# Editing a nanobody against a sigma-70 region 2 domain protein

The target was an RNA polymerase sigma-70 region 2 domain-containing protein from Actinomycetes.

Target sequence: MRGKDPGRLSARSNPTLKDRPMLMALAFRMVGSTHDAEDVVQETYARWYAMSPSARAGIKSATAWLVRVAGRICLDHLGSARVRREKYTGEWLP

Starting nanobody, numbered sequentially along the chain: DVQLVESGGGLVQPGGSLRLSCAASESIFGFYGLAWYRQGPGEQRELVAVIYSDGGTIYADSVKGRFTISRDNAKNMVYLLMSNLRPEDTAVYYCNRYSFRPWGQGTQVTVSS

Predicted starting complex, target first:
Amino acid sequence: MRGKDPGRLSARSNPTLKDRPMLMALAFRMVGSTHDAEDVVQETYARWYAMSPSARAGIKSATAWLVRVAGRICLDHLGSARVRREKYTGEWLP
Amino acid sequence: DVQLVESGGGLVQPGGSLRLSCAASESIFGFYGLAWYRQGPGEQRELVAVIYSDGGTIYADSVKGRFTISRDNAKNMVYLLMSNLRPEDTAVYYCNRYSFRPWGQGTQVTVSS
Repeated sequence: MRGKDPGRLSARSNPTLKDRPMLMALAFRMVGSTHDAEDVVQETYARWYAMSPSARAGIKSATAWLVRVAGRICLDHLGSARVRREKYTGEWLP
Repeated sequence: DVQLVESGGGLVQPGGSLRLSCAASESIFGFYGLAWYRQGPGEQRELVAVIYSDGGTIYADSVKGRFTISRDNAKNMVYLLMSNLRPEDTAVYYCNRYSFRPWGQGTQVTVSS
């Protein structure tokens, strides 16, 4: 046994730290900075754990929820006039 | 950075209501999320409510059913309608995009009989 509980692993209502590396990779690809990516991931989990356990249990897929929220935070971060201008210019130049 | 200014706090009796306002200094109200946080005496700051540009909301368990977050894009405003207030709701309330952004002065809410 690897010590994982199938119910906890299927965690629609109870995500584990196993999602954190994937969220970091996603955030880093979007915002281009490890520091900013860590901030995004921390905020994403803060919002997840702000909900009650019963509210979390009602979410169909915890992983999908985490990805969606992290993506929204990244887009909002990039949407600042200064960040959007810098990212637009940089991302267009291969 | 966008300036966010909180207002509307005050002294209120238990069971009372109060509406907090958050005024944004810029017209980039396409932000995906704006949120209210609070910090009680001797406590860490905690997330209270989030509203997204698509209308989705998140509420902390301690306020669900009593607080309503809303936004008015035309006025660049976010509101927190607080109903059935309790002494444990006493805190400085902050409006912010995310916890890792600079904090404003906040607005004090005191619930006391």

All structures and binding outcomes here were predicted by computation, and none was measured in an experiment.

## V50I, Y52Q, Y98N and F100Y

The variant carrying V50I, Y52Q, Y98N and F100Y scored below the starting design, the first incumbent. Its binding pose was uncertain. In the incumbent, Val50 and Tyr52 of CDR2 and Tyr98 of CDR3 all met the target's Arg47, while Phe100 rested against target Asp39. Replacing both tyrosines with smaller amides may have removed useful packing, although no edit was isolated.

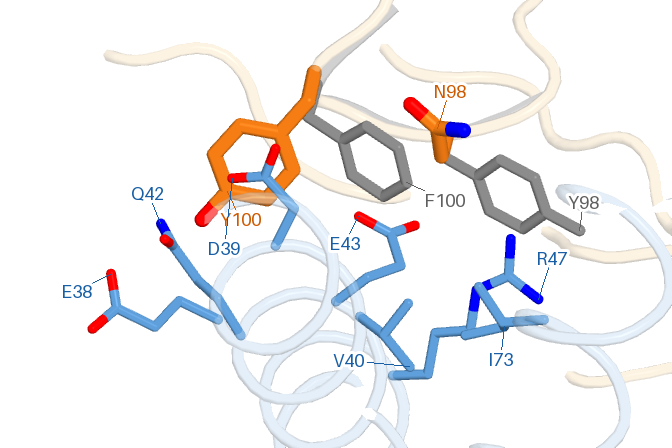
F100Y and Y98N are overlaid on the earlier pose near target Asp39, Glu43 and Arg47, with old side chains gray, new ones orange and target residues blue. These views use one predicted model apiece and draw its polar contacts as dashes; the text follows the consensus of the predictions, so the two can differ.

## V50F, S99R, F100Q and R101G

Combining V50F, S99R, F100Q and R101G also scored below the incumbent, with no reliable pose. The binder's Ser99 had hydrogen-bonded to target Glu43 through both backbone and side chain, whereas its Arg101 had no stable contact. Arginine at 99 could complement glutamate in charge, but its length, or the added bulk at 50, may have crowded the interface.

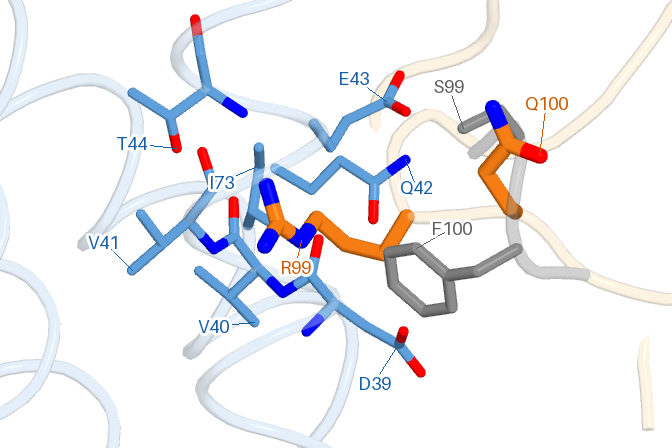
S99R and F100Q are superimposed on the earlier pose beside target Asp39, Val40 and Glu43.

## G33N

G33N alone scored below the incumbent and left the pose unresolved. Gly33 in CDR1 had only grazed the target's Asp76. Glycine takes little room and permits unusual backbone angles, so asparagine may have obstructed a close approach or strained the loop.

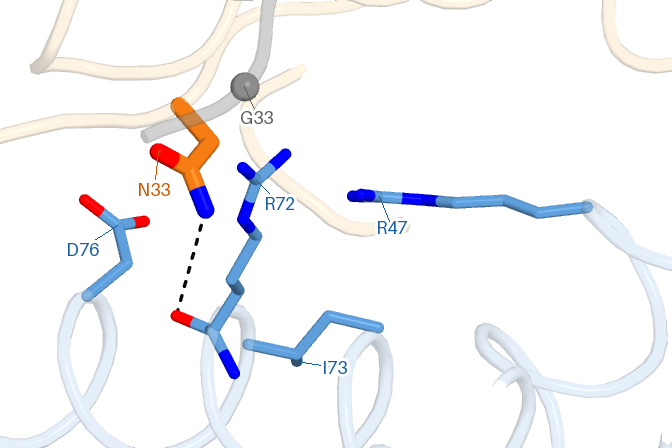
G33N is shown with target Arg47, Arg72, Ile73 and Asp76.

## Y32S, Y52Q, D54N and Y59N

With Y32S, Y52Q, D54N and Y59N, the variant scored about level with the incumbent, which was retained. The binder's Tyr32 had packed against target Arg72, Leu75 and Asp76. Serine instead lay against Arg72 and Ile73 and hydrogen-bonded to Asp76 through backbone and side chain.

In CDR2, Gln52 gave up tyrosine's hydrogen bond to target Arg47 and its packing against Arg72, and Asn54 lost aspartate's salt bridge to Arg72. Position 59 stayed peripheral. Elsewhere, the binder's Ile58 gained packing against target Ala50 and Met51, while its Asp61 lost contact with Ala50 and Ser52. Gains and losses apparently balanced.

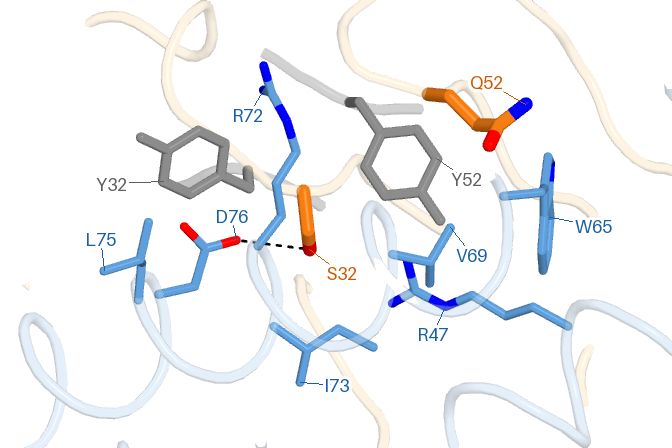
Y32S and Y52Q appear among target Arg47, Trp65, Arg72 and Asp76.

## Y32H, Y52N, D54F and Y98F

The set Y32H, Y52N, D54F and Y98F scored below the incumbent and could not be placed confidently. The first three edits changed binder residues that had met target Arg72, including its acidic partner. The fourth removed the hydroxyl of Tyr98, which had hydrogen-bonded to target Asp76. Any of these changes could have contributed.

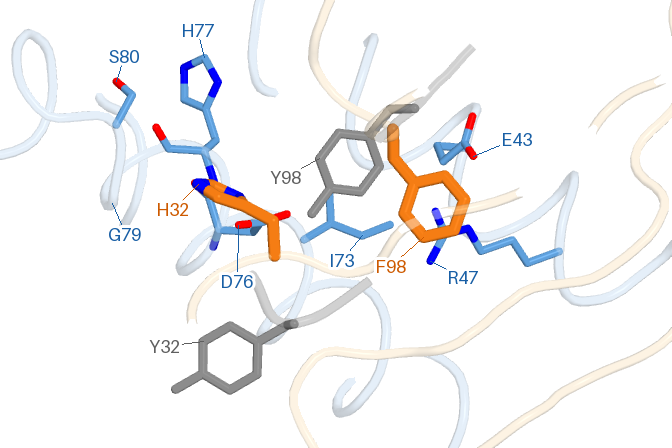
Y98F and Y32H are laid over the earlier pose near target Glu43, Arg47 and Asp76.

## S99K

On its own, S99K scored below the incumbent, and no dependable pose emerged. Lysine offered a positive charge to target Glu43, but the binder's serine was already close enough for its backbone to bond there. A long side chain probably could not reproduce that short-range fit.

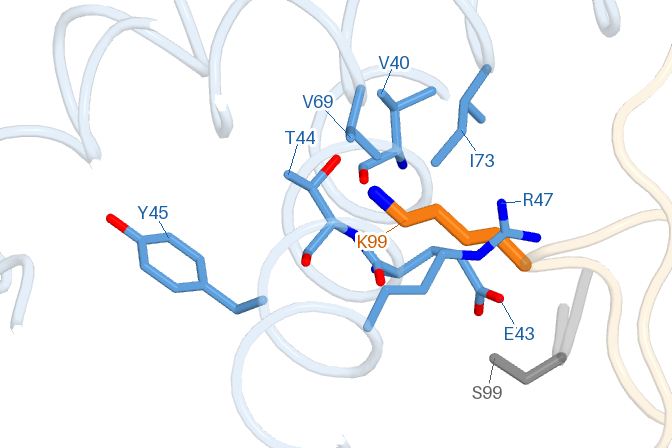
S99K is overlaid on the earlier pose beside target Val40, Glu43 and Thr44.

## F31P, Y52E, R97Y and Y98W

Together, F31P, Y52E, R97Y and Y98W scored below the incumbent, without a settled pose. The binder's Arg97 had formed a salt bridge with target Asp76 and a hydrogen bond to its backbone. Tyrosine could not supply that charge. The variant also enlarged residue 98, removed the ring at 52 and constrained CDR1 with proline, so the cause remained ambiguous.

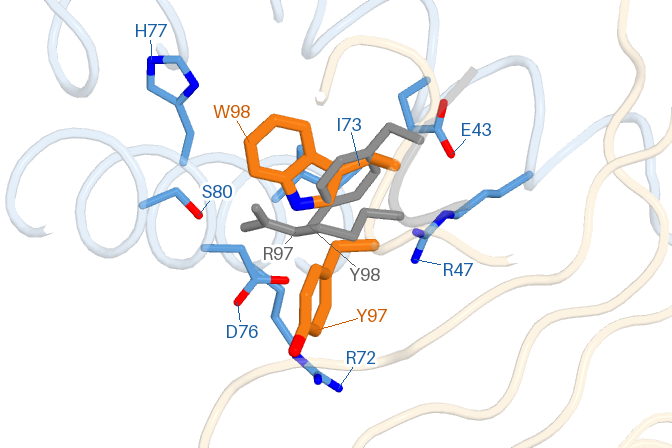
Y98W and R97Y are drawn with target Glu43, Arg47, Asp76 and His77.

## Y32R, I58L, Y98L and R101S

The variant with Y32R, I58L, Y98L and R101S scored below the incumbent, and its placement was unclear. Arginine at binder position 32 may have been repelled by target Arg72, against which tyrosine had packed. The leucines also reshaped the side chains that had met target Trp65, from position 58, and Ile73, from position 98.

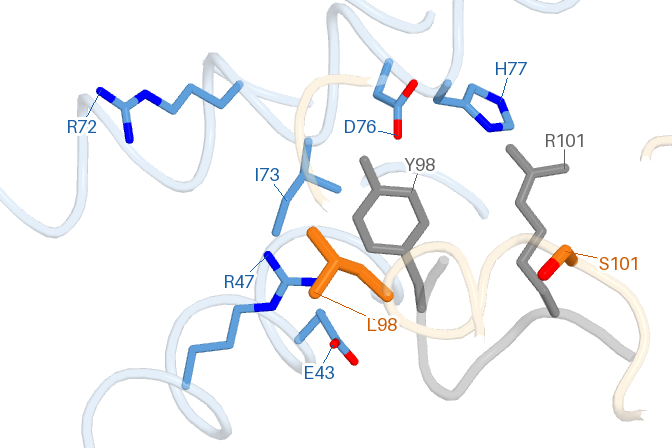
Y98L and R101S are superimposed on the earlier pose near target Glu43, Ile73 and His77.

## Y32F, Y52I, D54G and S99L

Introducing Y32F, Y52I, D54G and S99L gave a variant that scored below the incumbent and lacked a trustworthy pose. Phenylalanine preserved the ring at binder position 32. The other edits removed side-chain partners for target Arg47, Arg72 and Glu43, plausibly leaving those charges poorly satisfied.

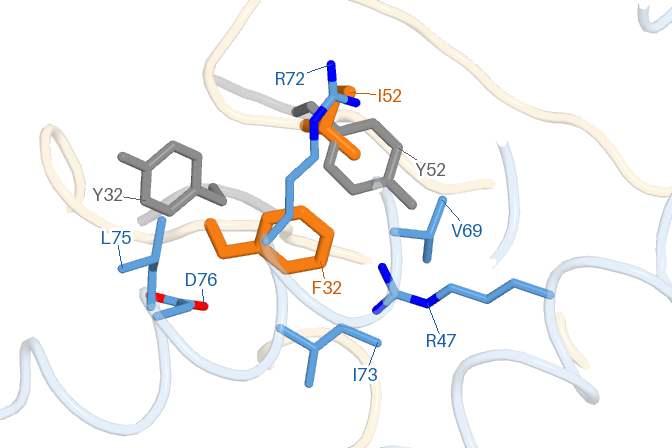
Y32F and Y52I are laid over the earlier pose beside target Arg47, Arg72 and Leu75.

## S99G

S99G scored below the incumbent, again with an uncertain pose. Glycine could not crowd the target's Glu43, but it lacked serine's hydroxyl and could loosen CDR3. Taken with the lysine result, this suggested that the position needed both small size and a side-chain hydrogen bond.

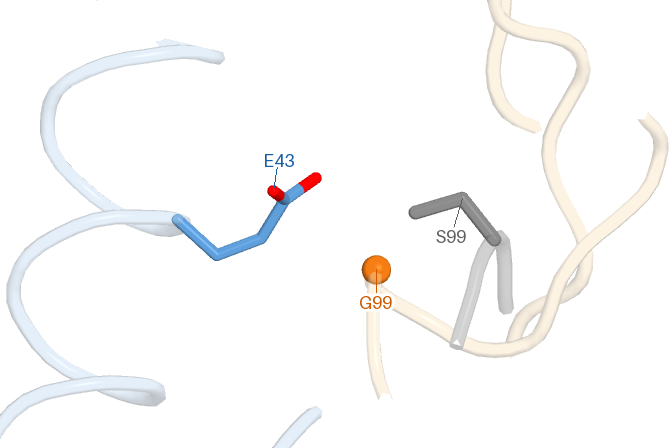
S99G is shown next to target Glu43.

## F100H

The single edit F100H scored below the incumbent and yielded no convincing pose. The binder's Phe100 had packed against target Asp39, with the nonpolar Val40 and Ile73 nearby. Histidine's smaller, more polar ring probably covered this surface less well.

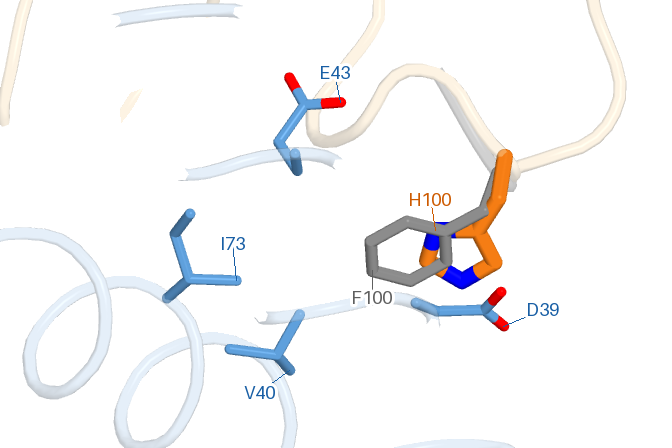
F100H is overlaid on the earlier pose among target Asp39, Val40, Glu43 and Ile73.

## Y98V

Y98V scored far above the incumbent and replaced it. The binder's Tyr98 had packed against target Glu43, Arg47, Ile73 and Asp76 and hydrogen-bonded to Asp76. Valine touched only Ile73, a natural partner for its small hydrophobic side chain.

New contacts appeared around it. The binder's Gly33 backbone bonded to target Asp76, its Phe100 reached His77 and its Ile58 packed against Met51. Removing the ring seemingly let the loops settle more closely. Asparagine and leucine, also smaller, had been tried only alongside other edits, so their own effects were unknown.

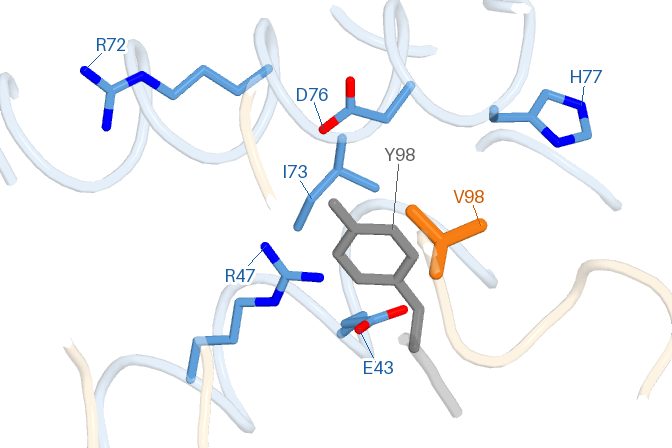
Y98V is shown with target Glu43, Arg47, Ile73 and Asp76.

## F31I

Added to the Val98 design, F31I scored below the incumbent. Phe31 in CDR1 had packed against target Asp76, whereas isoleucine made no lasting contact. The neighboring Tyr32 also lost its packing against target Arg72 and Leu75 and its backbone bond to Asp76. In this version of the loop, the ring at 31 may have helped position its neighbor.

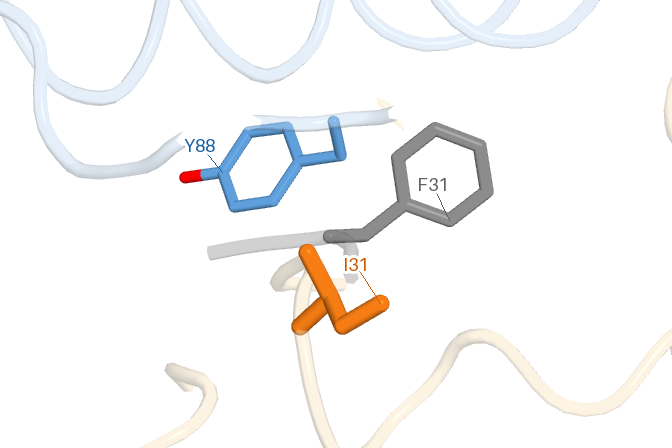
F31I is shown near target Tyr88, with the old binder laid onto the new pose.

## F29L, Y32P, D54T and V98I

The combination of F29L, Y32P, D54T and V98I scored far below the incumbent, with no credible pose. Proline at binder position 32 removed both the ring and the backbone NH, endangering the hydrogen bond to target Asp76. Thr54 lacked the charge to pair with target Arg72, and Ile98 added bulk beside Ile73. The binder's Phe29 had made no regular contact. Blame could not be assigned to one edit.

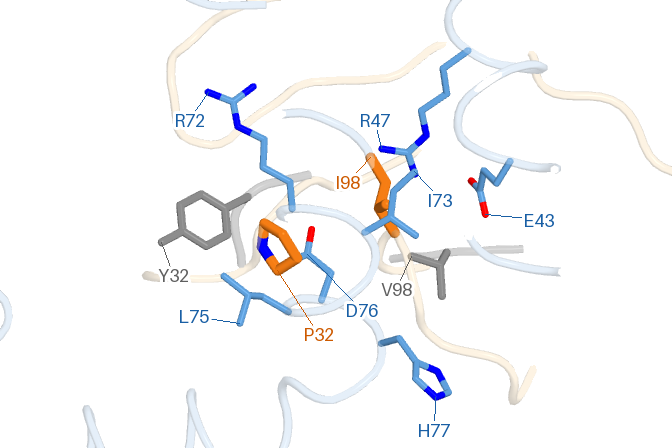
Y32P and V98I are superimposed on the earlier pose near target Arg72, Ile73 and Asp76.

## D54E

Despite conserving charge, D54E scored far below the incumbent and left the pose in doubt. The binder's Asp54 had formed a salt bridge with target Arg72. Glutamate's extra methylene may have misplaced the carboxylate or disturbed the CDR2 turn.

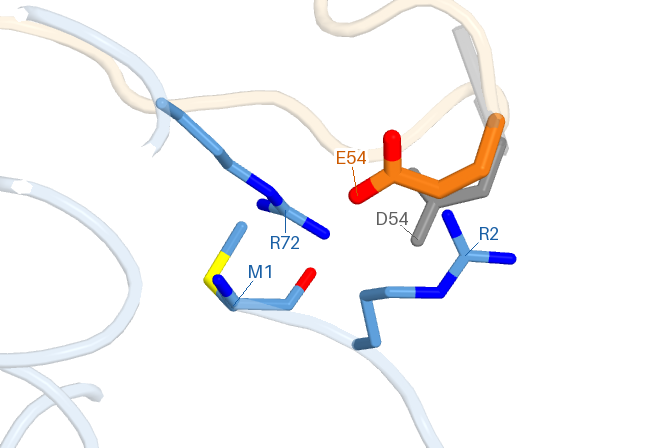
D54E is overlaid on the earlier pose with target Met1, Arg2 and Arg72.

## D54Q

D54Q likewise scored far below the incumbent, without a well-defined pose. Glutamine was longer than aspartate and had no charge to offer target Arg72. Since the shorter, neutral asparagine had been tolerated in an earlier combination, length may have mattered more than charge at this binder position.

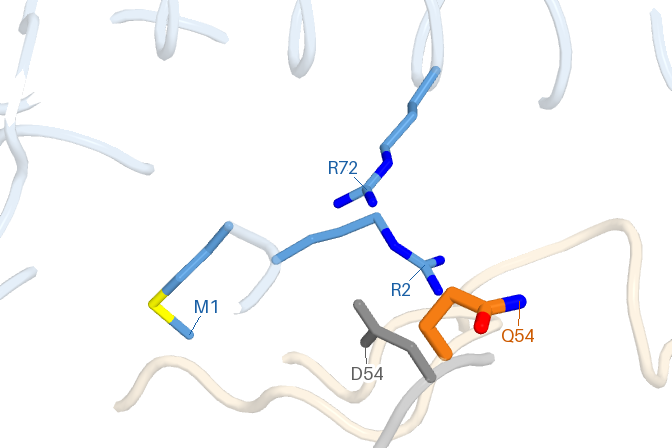
D54Q is laid over the earlier pose alongside target Met1, Arg2 and Arg72.

## G30N, F31I, Y32F and Y59I

The variant bearing G30N, F31I, Y32F and Y59I scored above the incumbent and took its place, with Val98 retained. The binder's Phe32 kept tyrosine's packing against target Arg72, Leu75 and Asp76 and the backbone bond to Asp76, so the hydroxyl appeared dispensable. Asn30 and Ile31 only brushed Asp76, and Ile59, like tyrosine before it, scarcely met target Ala50 and Met51.

The framework's Lys64 gained a hydrogen bond to target Ser54, but the contacts did not clearly explain the improvement. F31I had been unfavorable alone, so the accompanying edits apparently offset or altered its effect.

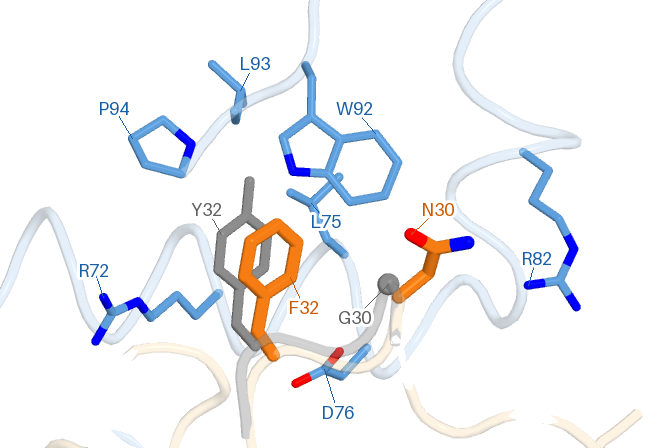
Y32F and G30N are drawn with target Arg72, Leu75, Asp76 and Trp92.

## N30R, G33D, S99D and F100L

With N30R, G33D, S99D and F100L, the design scored far below the new incumbent and had no secure pose. Aspartates at binder positions 33 and 99 would have faced target Asp76 and Glu43, inviting repulsion where hydrogen bonds had been. Leucine also replaced a ring that by then packed against target Asp39, Val40, Glu43, Ile73 and His77. These effects could not be separated from that of N30R.

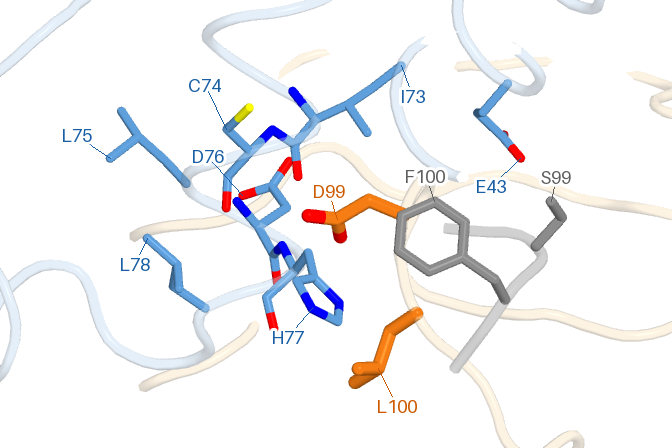
F100L and S99D are superimposed on the earlier pose near target Glu43, Ile73 and His77.

## N30G, F32G, G33S and I59Y

N30G, F32G, G33S and I59Y together scored far below the incumbent. The binder's Gly32 kept the backbone bond to target Asp76 but lost all the ring's packing. Ser33 bonded to target Arg47 in place of glycine's backbone bond to Asp76. The reversions at 30 and 59 remained marginal contacts.

Farther away, the binder's Val98 lost target Ile73, and its Lys64 lost hydrogen bonds to Ser52 and Ser54. The CDR1 changes may have shifted the whole nanobody.

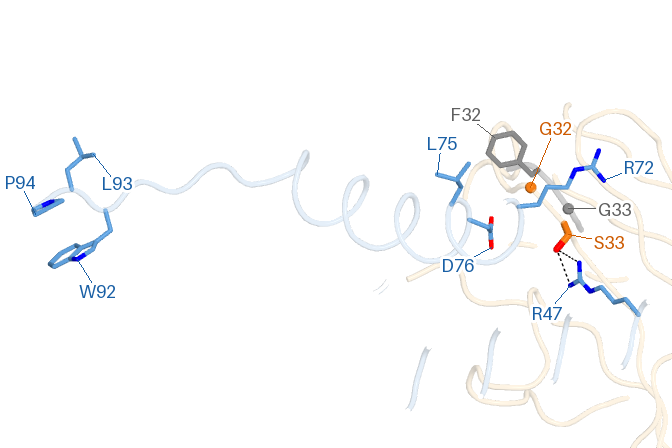
F32G and G33S appear with target Arg47, Arg72, Leu75 and Asp76.

## What the predictions favored

The best design carried G30N, F31I, Y32F, Y59I and Y98V. It scored far above the start and had a confidently predicted interface.

Final sequence: DVQLVESGGGLVQPGGSLRLSCAASESIFNIFGLAWYRQGPGEQRELVAVIYSDGGTIIADSVKGRFTISRDNAKNMVYLLMSNLRPEDTAVYYCNRVSFRPWGQGTQVTVSS

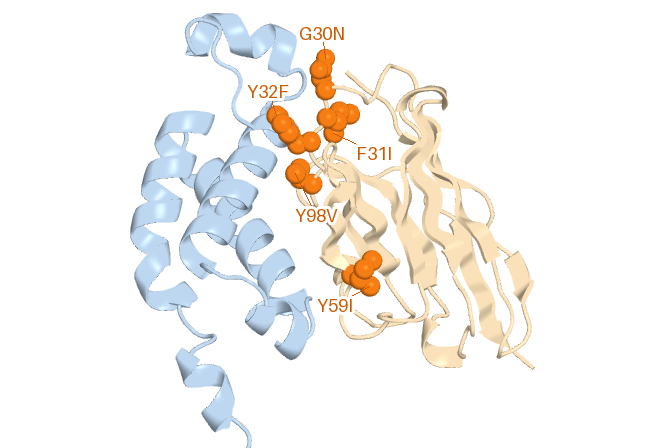
The final complex is shown with the target pale blue, the binder pale orange and side chains that differ from the start as orange spheres.

In CDR3, the predictions favored a compact valine at 98 against target Ile73, the largest gain traced to one edit. They also favored serine at 99 for target Glu43 and phenylalanine at 100 across the surface from Asp39 to His77. Binder Arg97 stayed in contact with target Arg47 and Asp76, but was never edited alone.

In CDR1, the preferred arrangement was a ring at 32 against target Arg72 and Leu75, followed by glycine at 33, with both backbones bonding to Asp76. In CDR2, it was a short aspartate at 54 facing target Arg72, with Val50, Tyr52 and Ile58 around Arg47, although those three were never tested singly. The framework's Tyr37, Leu47, Asp61 and Lys64 completed the interface.

The predictions argued against longer side chains at binder position 54, lysine or glycine at 99, histidine at 100 and asparagine at 33. Although much of this target surface was charged, predicted binding seemed to depend more on close fit than on adding complementary charges.